The target is an acyl carrier protein from an unclassified Streptomyces, and the binder is an antibody Fv.

Target sequence: MVEAADTSSEAVFNQVVDVLVDELGVPRSKITPESHVFRDLGLDSLDLMTAVTLFEGRFGVTILDEDIGHMVVVQDAADVVLSKVRS

Starting design: VH: EVQLVESGGGVVQPGRSLRLSCAASGFTLSDYVMHWVRQAPGKGPEWVAVISGKGSLRHSADSVKGRFTISRDNSFNTLYLQMNSLGPEDTAVYYCAREELLKGRRRRSSVLGFWGQGTLVTVSS VL: QSVLTQPPSVSGAPGQRVTISCTGSSSNIEDGNSFHWYQQLPGRAPKLLIFDDDQRPSGVPDRFSGSKSGTSASLAITGLQTEDEAYYYCQSLDNSTDALVFGGGTKVTVL

Predicted complex (target, then binder):
């Protein structure tokens, strides 16, 4: 019996947050759906590159150049990932 | 075991182009951020370029911007560096390097845990 | 014009302690940046020696240690051995360009 991975909106958001916390060292207390990935979380463009690579690996998706332009706040990142998982 | 093997170096005249390859084995290349770093004779390393796992994001040093392009073909587990408009200042050993994933980090700055043996590029008239 | 400045050389007798400084330009290096150290033996590629200021990868002896203060870092080698004769490079992030930057290197000579 093979069980499907949890791809609910809430599960994806929580896993995106887990990457930011566990791999990029962002304090969990700083993270809300509205947190700005650069200004509020203190990430730089190399951190974003690392985050995107980790999301692609964790979720088995490809995040395109055009998707990056839409990733301003944490919820945007989760929404991009969710749309890729469900496509 | 993790291996990175660079190739494509050689002697070229100023103004010419060259393409370097980095064959990866022992890991899935697309899972990692990858870098090119060069080292001129007698000097410290100089970072050249970085590319995200699937290739959607790329960034390069100001010294090579517009002339060098990092790319990857994940189906062949291979990283590339296209070098155009070469000058004597580009003479160096070129390394590909794998960025390491650091769990529980609270710090900023990519770390390069595995380096290839390098390939020598000499730009000489 | 290195953003990270290292002394060109240091030396010590076997068994002694040596330290290598890495001074970051405060206009390029932010206080929260990590520092990494690489050892380069003659004719070889650099090898990761210390990461995240003070962490040793598996296989690196505990006589190598790192520390950080503000935008500067230090590598210490205790119990100096002849095989430690190599170049040592620090590395961090230049926040003004989002580029990795390396120091010019320090040659360690064992007397």
């Amino acid at each position: 019996m093979v069980e499907a991975a949890d791809t609910s909106s809430e599960a994806v958001f929580n896993q995106v947050v887990d990457v930011l916390v566990d791999e990029l060292g962002v304090p969990r207390s700083k993270i809300t759906p509205e947190s700005h990935v650069f200004r509020d979380l203190g990430l730089d463009s190399l951190d974003l590159m690392t985050a995107v690579t980790l999301f692609e690996g964790r979720f088995g998706v490809t995040i395109l150049d055009e998707d990056i332009g839409h990733m301003v706040v944490v919820q945007d990142a989760a929404d991009v990932v969710l749309s890729k998982v469900r496509s | 075991e993790v291996q990175l093997v660079e190739s494509g170096g050689g002697v070229v005249q100023p103004g010419r182009s060259l393409r370097l390859s980095c064959a990866a084995s022992g890991f899935t290349l697309s899972d990692y951020v990858m870098h090119w770093v060069r080292q001129a004779p007698g000097k410290g390393p100089e970072w050249v370029a970085v590319i995200s796992g699937k290739g959607s994001l790329r960034h390069s040093a100001d010294s090579v911007k517009g002339r060098f392009t990092i790319s990857r073909d994940n189906s062949f587990n291979t990283l590339y560096l296209q070098m155009n408009s070469l000058g004597p200042e580009d003479t160096a050993v070129y390394y590909c390097a794998r960025e390491e994933l650091l769990k529980g980090r609270r710090r900023r700055s990519s770390v390069l845990g595995f380096w290839g043996q390098g390939t020598l590029v000499t730009v000489s008239s | 014009q290195s953003v990270l400045t290292q002394p060109p050389s240091v030396s010590g007798a076997p068994g002694q302690r040596v330290t290598i400084s890495c001074t970051g330009s405060s206009s390029n290096i932010e206080d929260g940046n990590s520092f990494h150290w690489y050892q380069q033996l003659p004719g070889r590629a650099p090898k990761l020696l210390i990461f995240d200021d003070d962490q040793r990868p598996s296989g690196v002896p505990d006589r190598f240690s790192g520390s950080k203060s503000g935008t500067s870092a230090s590598l210490a080698i205790t119990g100096l051995q002849t095989e430690d004769e190599a170049y040592y490079y620090c590395q961090s992030l230049d926040n003004s360009t989002d580029a990795l930057v390396f120091g010019g290197g320090t040659k360690v000579t064992v007397l």

Heavy- and light-chain residues carry the prefixes H: and L:, and target residues have none. Numbering is sequential along each chain.

The site spans helices and loops, mixing hydrophobic residues (L24, L46, M49, V52, I68) with acidic ones (E23, D44, D47, E56, D65). Initially, CDR-H2 covers M49 and T53, CDR-H3 reaches E23, T50 and L54, and CDR-L3 meets S45. All structures and binding changes here are computed predictions, not measurements. Each variant is built from and compared with the running best, beginning with the starting design.

Problem: Does H:S110P improve predicted binding?

Solution: No, it is a large regression. The CDR-H3 serine only grazes L46, yet with proline the binder cannot be placed reliably. Proline may distort the loop's backbone.

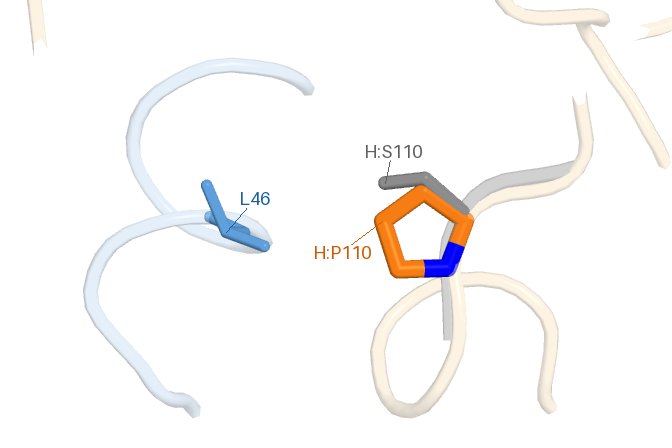
H:S110P near L46, with the old side chain gray, the new one orange and the target blue. Throughout, dashed lines are the polar contacts of just the one model drawn; the text follows the consensus of the predictions, so the two can differ.

Problem: Is H:K54G predicted to be affinity-enhancing, affinity-reducing or affinity-neutral?

Solution: Roughly affinity-neutral, so it is not kept. In CDR-H2, lysine rests against E56 and T62, whereas glycine hydrogen-bonds to E56 through its backbone. New contacts from H:S56 and H:R107 may help offset the missing side chain.

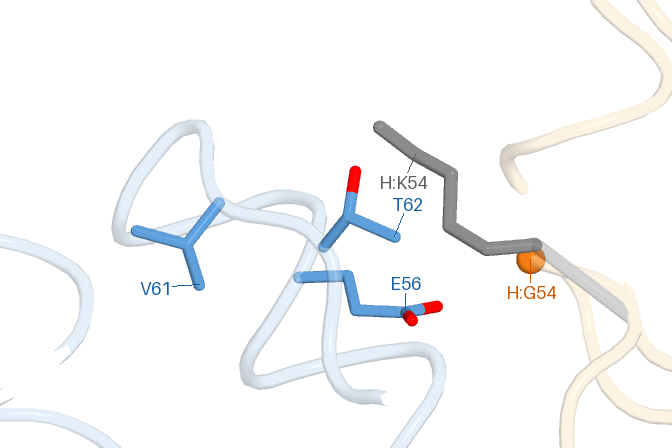
H:K54G beside E56, V61 and T62.

Problem: Is predicted binding lost with H:R108F?

Solution: Yes, it declines sharply. The CDR-H3 arginine merely brushes G42, and the phenylalanine variant has no dependable pose. So faint a contact does not explain the loss.

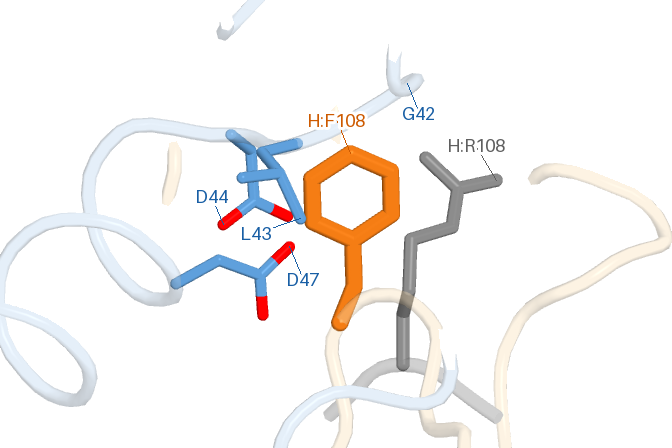
H:R108F with G42, L43, D44 and D47.

Problem: Does H:R108M represent an improvement in modelled binding?

Solution: No, a severe regression. Replacing the same arginine near G42 again leaves the pose uncertain. In this design, its positive charge may help attract the acidic site.

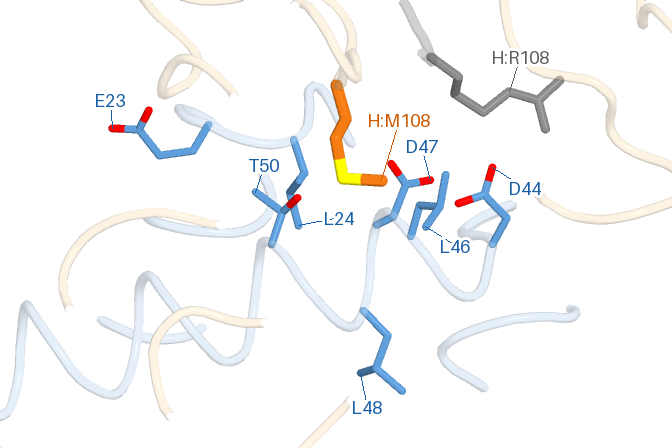
H:R108M with target residues including E23, D44 and D47.

Problem: How would you categorise the predicted effect of H:E99L, H:R108F and L:G32S together?

Solution: Affinity-enhancing, and all three enter the running best. The pose shifts. In CDR-H3, H:99 trades a hydrogen bond to T50 for hydrophobic packing on L46, removing a negative charge near an acidic surface. H:F108 now lies against L24 and G25, bonding backbone to backbone with L24. H:R107 gains a hydrogen bond to G42, while H:K103 loses its salt bridge to E23. L:32, in CDR-L1, has no stable contact either way. No single mutation can take the credit, but one that fails alone can evidently belong to a successful combination.

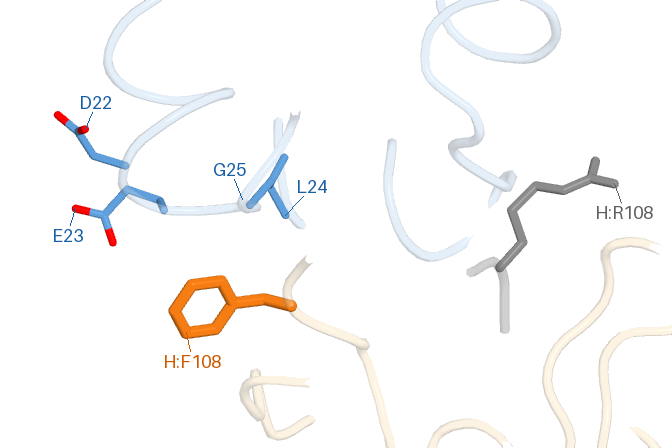
H:R108F beside D22, E23, L24 and G25.

Problem: Is modelled binding lost with H:L101R, H:F108R and L:N33S?

Solution: No, it is about preserved, and the running best stands. In CDR-H3, H:101 exchanges packing on L24 for a salt bridge to E23 and contact with L54, still touching T50. H:R108 stays against L24 but hydrogen-bonds to the backbone of D22 instead. L:33 has no lasting contact before or after. The exchanges may cancel out.

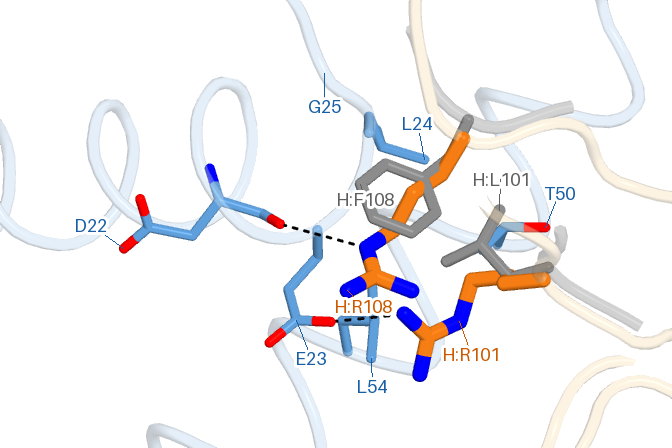
H:F108R and H:L101R with D22, E23, L24, T50 and L54.

Problem: Do H:V50L, H:S52R and H:R106N improve predicted binding?

Solution: No, they bring a large regression. H:50 and H:52 still touch M49, and the new arginine also reaches I68 and the backbone of I63, while H:106 stays peripheral. However, H:G53 and H:K54 lose hydrogen bonds to T53 and V61, and H:L57 leaves V52. The added bulk may unseat CDR-H2.

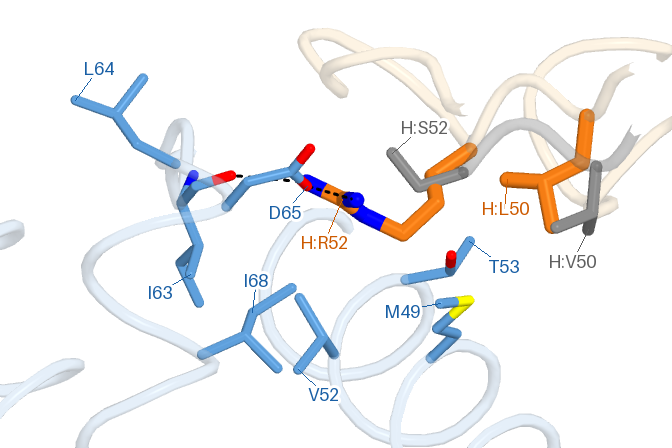
H:S52R and H:V50L with M49, V52, T53, I63 and I68.

Problem: Is H:R106D expected to enhance affinity, reduce it or leave it unchanged?

Solution: It enhances predicted affinity and joins the running best. This CDR-H3 arginine only skims G25, the aspartate skims G25 and P27, and H:L57 loses contact with M49. These contacts do not account for the gain.

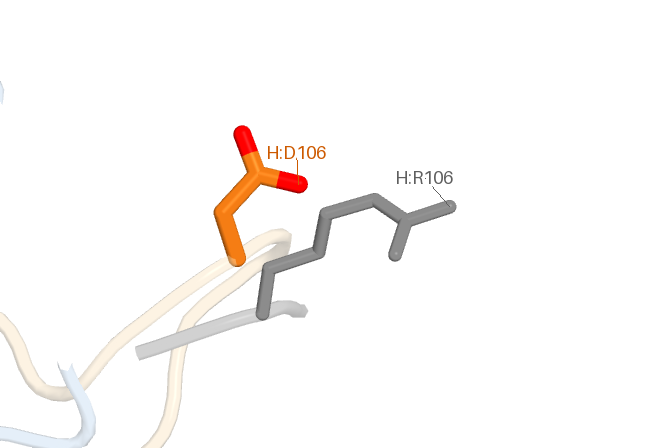
H:R106D, with no target residue near enough to draw.

Problem: Is predicted binding lost with H:V33E, H:R107L and L:L93F?

Solution: Yes, it falls steeply, and no reliable pose remains. Previously, H:V33 in CDR-H1 touches M49, L:L93 in CDR-L3 touches D44, and H:R107 in CDR-H3 forms a salt bridge with D47. Leucine cannot make that bridge and glutamate suits methionine poorly, so either mutation could contribute.

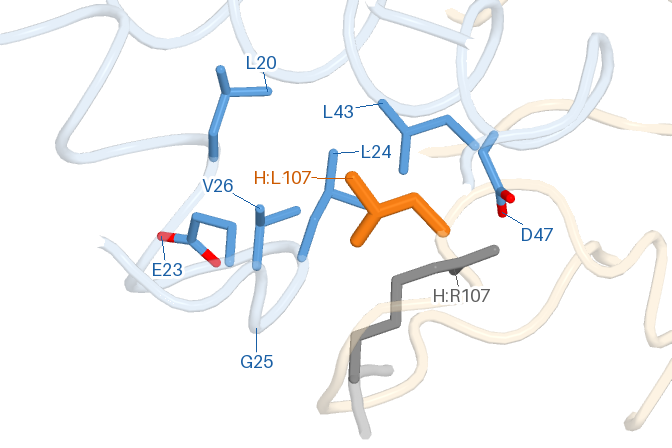
H:R107L with L24, G25, L43 and D47.

Problem: Is H:K54L an improvement in computed binding?

Solution: No, it is neither clearly better nor worse, and lysine stays. Leucine rests against E56 just as lysine does. Together with the glycine variant, this suggests that positive charge is dispensable here, despite the neighbouring acid.

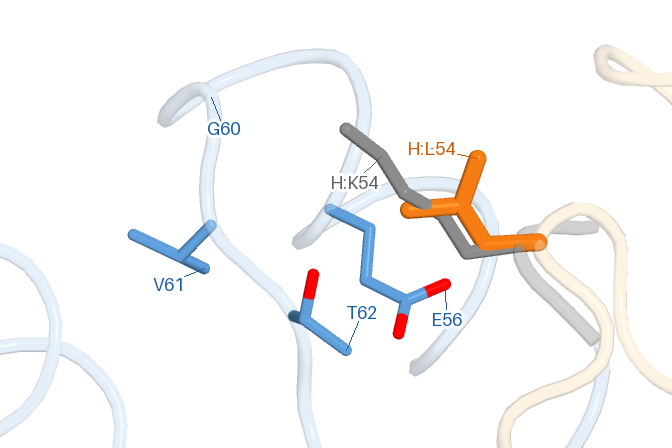
H:K54L beside E56, G60, V61 and T62.

Problem: In predicted affinity, which category fits H:S110P, L:N33S and L:D98S?

Solution: Affinity-reducing. In the running best, H:S110 packs against L46 and hydrogen-bonds to D47 and T50. Proline touches L46 and D47 but makes neither bond, and H:R107 loses its bond to G42. L:98 still hydrogen-bonds to S45 and L:33 remains disengaged, so proline, already harmful alone, is the likeliest cause.

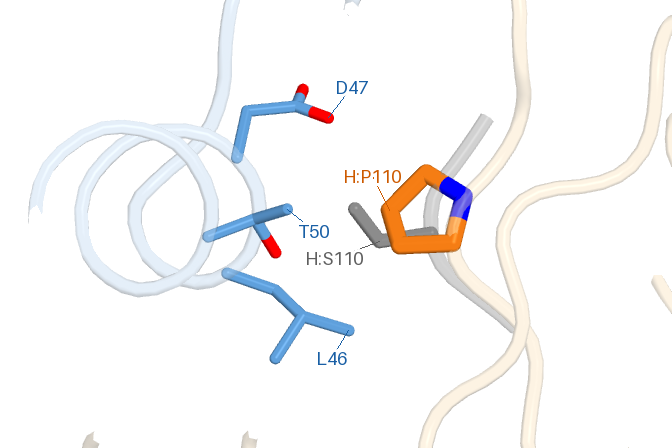
H:S110P with L46, D47 and T50.

Problem: Does H:G53E cost the design any predicted binding?

Solution: Yes, a great deal. The CDR-H2 glycine hydrogen-bonds to T53 through its backbone, whereas the glutamate variant cannot be positioned with confidence. This close approach probably leaves little room for a side chain, especially an acidic one near E56.

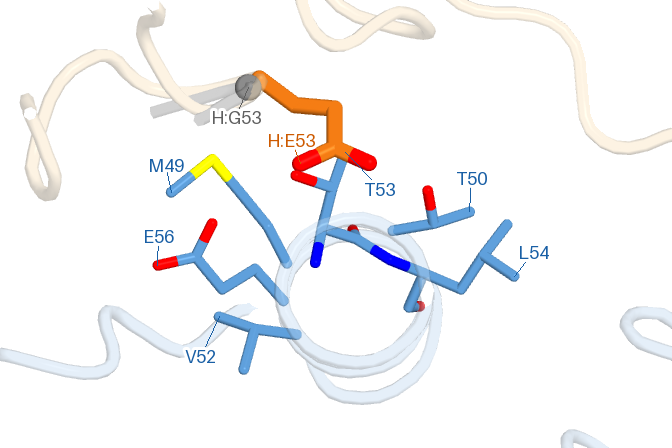
H:G53E with M49, T53, L54 and E56.

Problem: Do H:I51L, H:S56G and H:R107G improve modelled binding?

Solution: No, this is a major regression. In CDR-H2, H:51 loses its faint contact with M49, and H:56 lets go of I63 and L64. Glycine at H:107 gives up the D47 salt bridge, the G42 hydrogen bond and packing on L43. That loss is a plausible cause, though it is not tested separately.

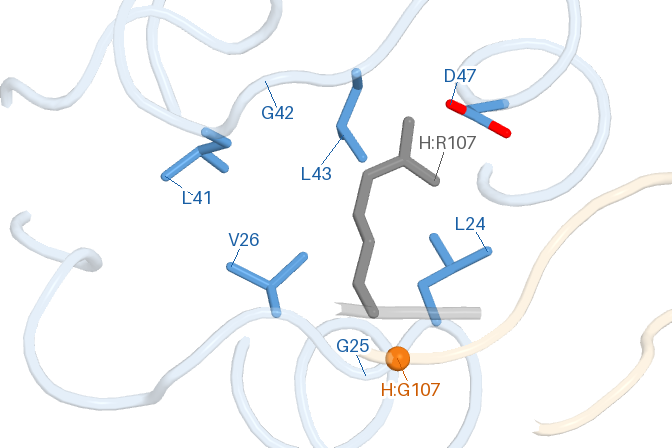
H:R107G with G25, G42, L43 and D47.

Problem: Is the combination of H:K54P, H:L99P and L:L93P predicted to be affinity-enhancing, affinity-reducing or affinity-neutral?

Solution: Strongly affinity-reducing. The replaced residues lie against E56, L46 and D44 respectively, and the variant has no trustworthy pose. Prolines restrict the backbone and remove its hydrogen-bond donors, which may deform these binding loops.

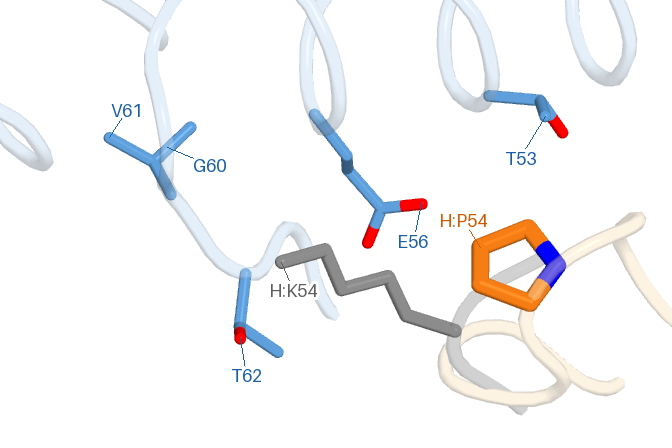
H:K54P with T53, E56, V61 and T62.

Problem: Is predicted binding lost with H:S56G alone?

Solution: No, it is gained, and this becomes the running best. Serine's hydrogen bond to the I63 backbone and its packing on L64 give way to a backbone-to-backbone bond with D65. H:L57 regains M49 as H:S52 releases it. Glycine's flexibility may let CDR-H2 settle more favourably, and the earlier failure containing this mutation probably depends on its companions.

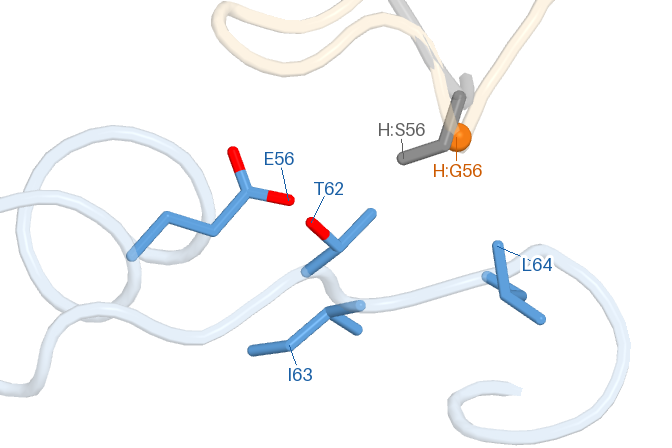
H:S56G with E56, T62, I63 and L64.

Problem: Does L:L93E represent an improvement in predicted binding?

Solution: No, it is about level, so leucine stays. Glutamate keeps the contact with D44 and adds hydrogen bonds to the side chain and backbone of S45. Repulsion from D44 and the loss of the bond between L:D98 and S45 may offset those gains.

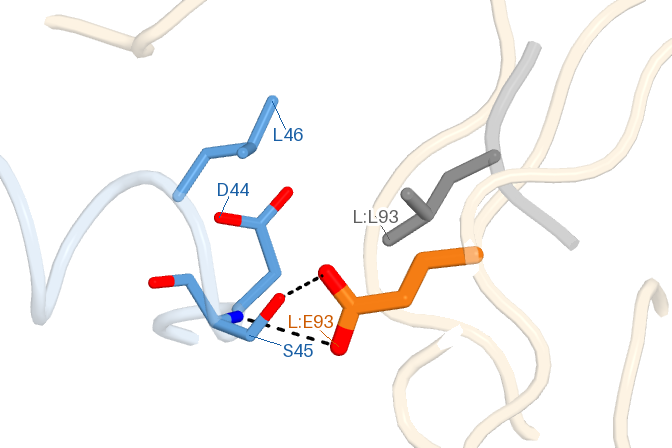
L:L93E beside D44, S45 and L46.

The best design overall carries H:S56G, H:E99L, H:R106D, H:R108F and L:G32S. It is predicted to bind far better than the start, with a confidently modelled interface.

Final design: VH: EVQLVESGGGVVQPGRSLRLSCAASGFTLSDYVMHWVRQAPGKGPEWVAVISGKGGLRHSADSVKGRFTISRDNSFNTLYLQMNSLGPEDTAVYYCARLELLKGRDRFSSVLGFWGQGTLVTVSS VL: QSVLTQPPSVSGAPGQRVTISCTGSSSNIEDSNSFHWYQQLPGRAPKLLIFDDDQRPSGVPDRFSGSKSGTSASLAITGLQTEDEAYYYCQSLDNSTDALVFGGGTKVTVL

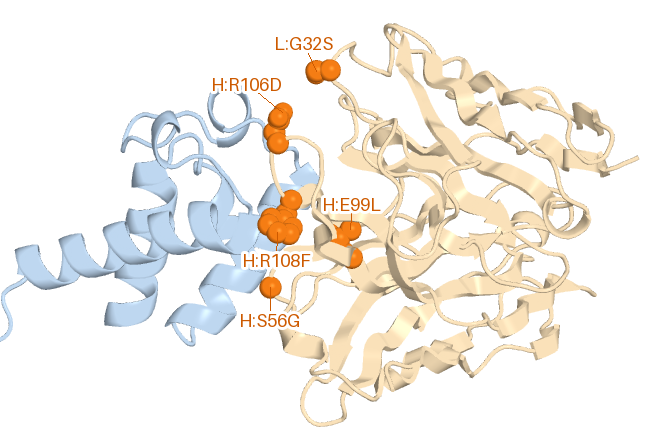
The final complex, with the target pale blue, the binder pale orange and the mutated side chains as orange spheres.

The predictions favour hydrophobic side chains over the site's nonpolar residues: H:V33 and H:V50 on M49, H:L57 across M49, V52, L64 and I68, H:L99 and L:L100 on L46, and H:L101 and H:F108 on L24. In CDR-H2 they favour glycine at H:53 and H:56, whose backbones bond to T53 and D65. In CDR-H3 they favour arginine at H:107 to pair with D47, and a small hydroxyl side chain at H:110 for D47 and T50. Aspartate is preferred to arginine at H:106, for no evident structural reason.

Some positions allow alternatives: H:54 accepts glycine or leucine, L:93 accepts glutamate, and the choice at H:108 depends on the surrounding sequence. The predictions argue against proline at H:110 and glutamate at H:53. On the weaker evidence of combined mutations, they also discourage extra bulk at H:50 and H:52, removing H:R107, and prolines at other contact positions.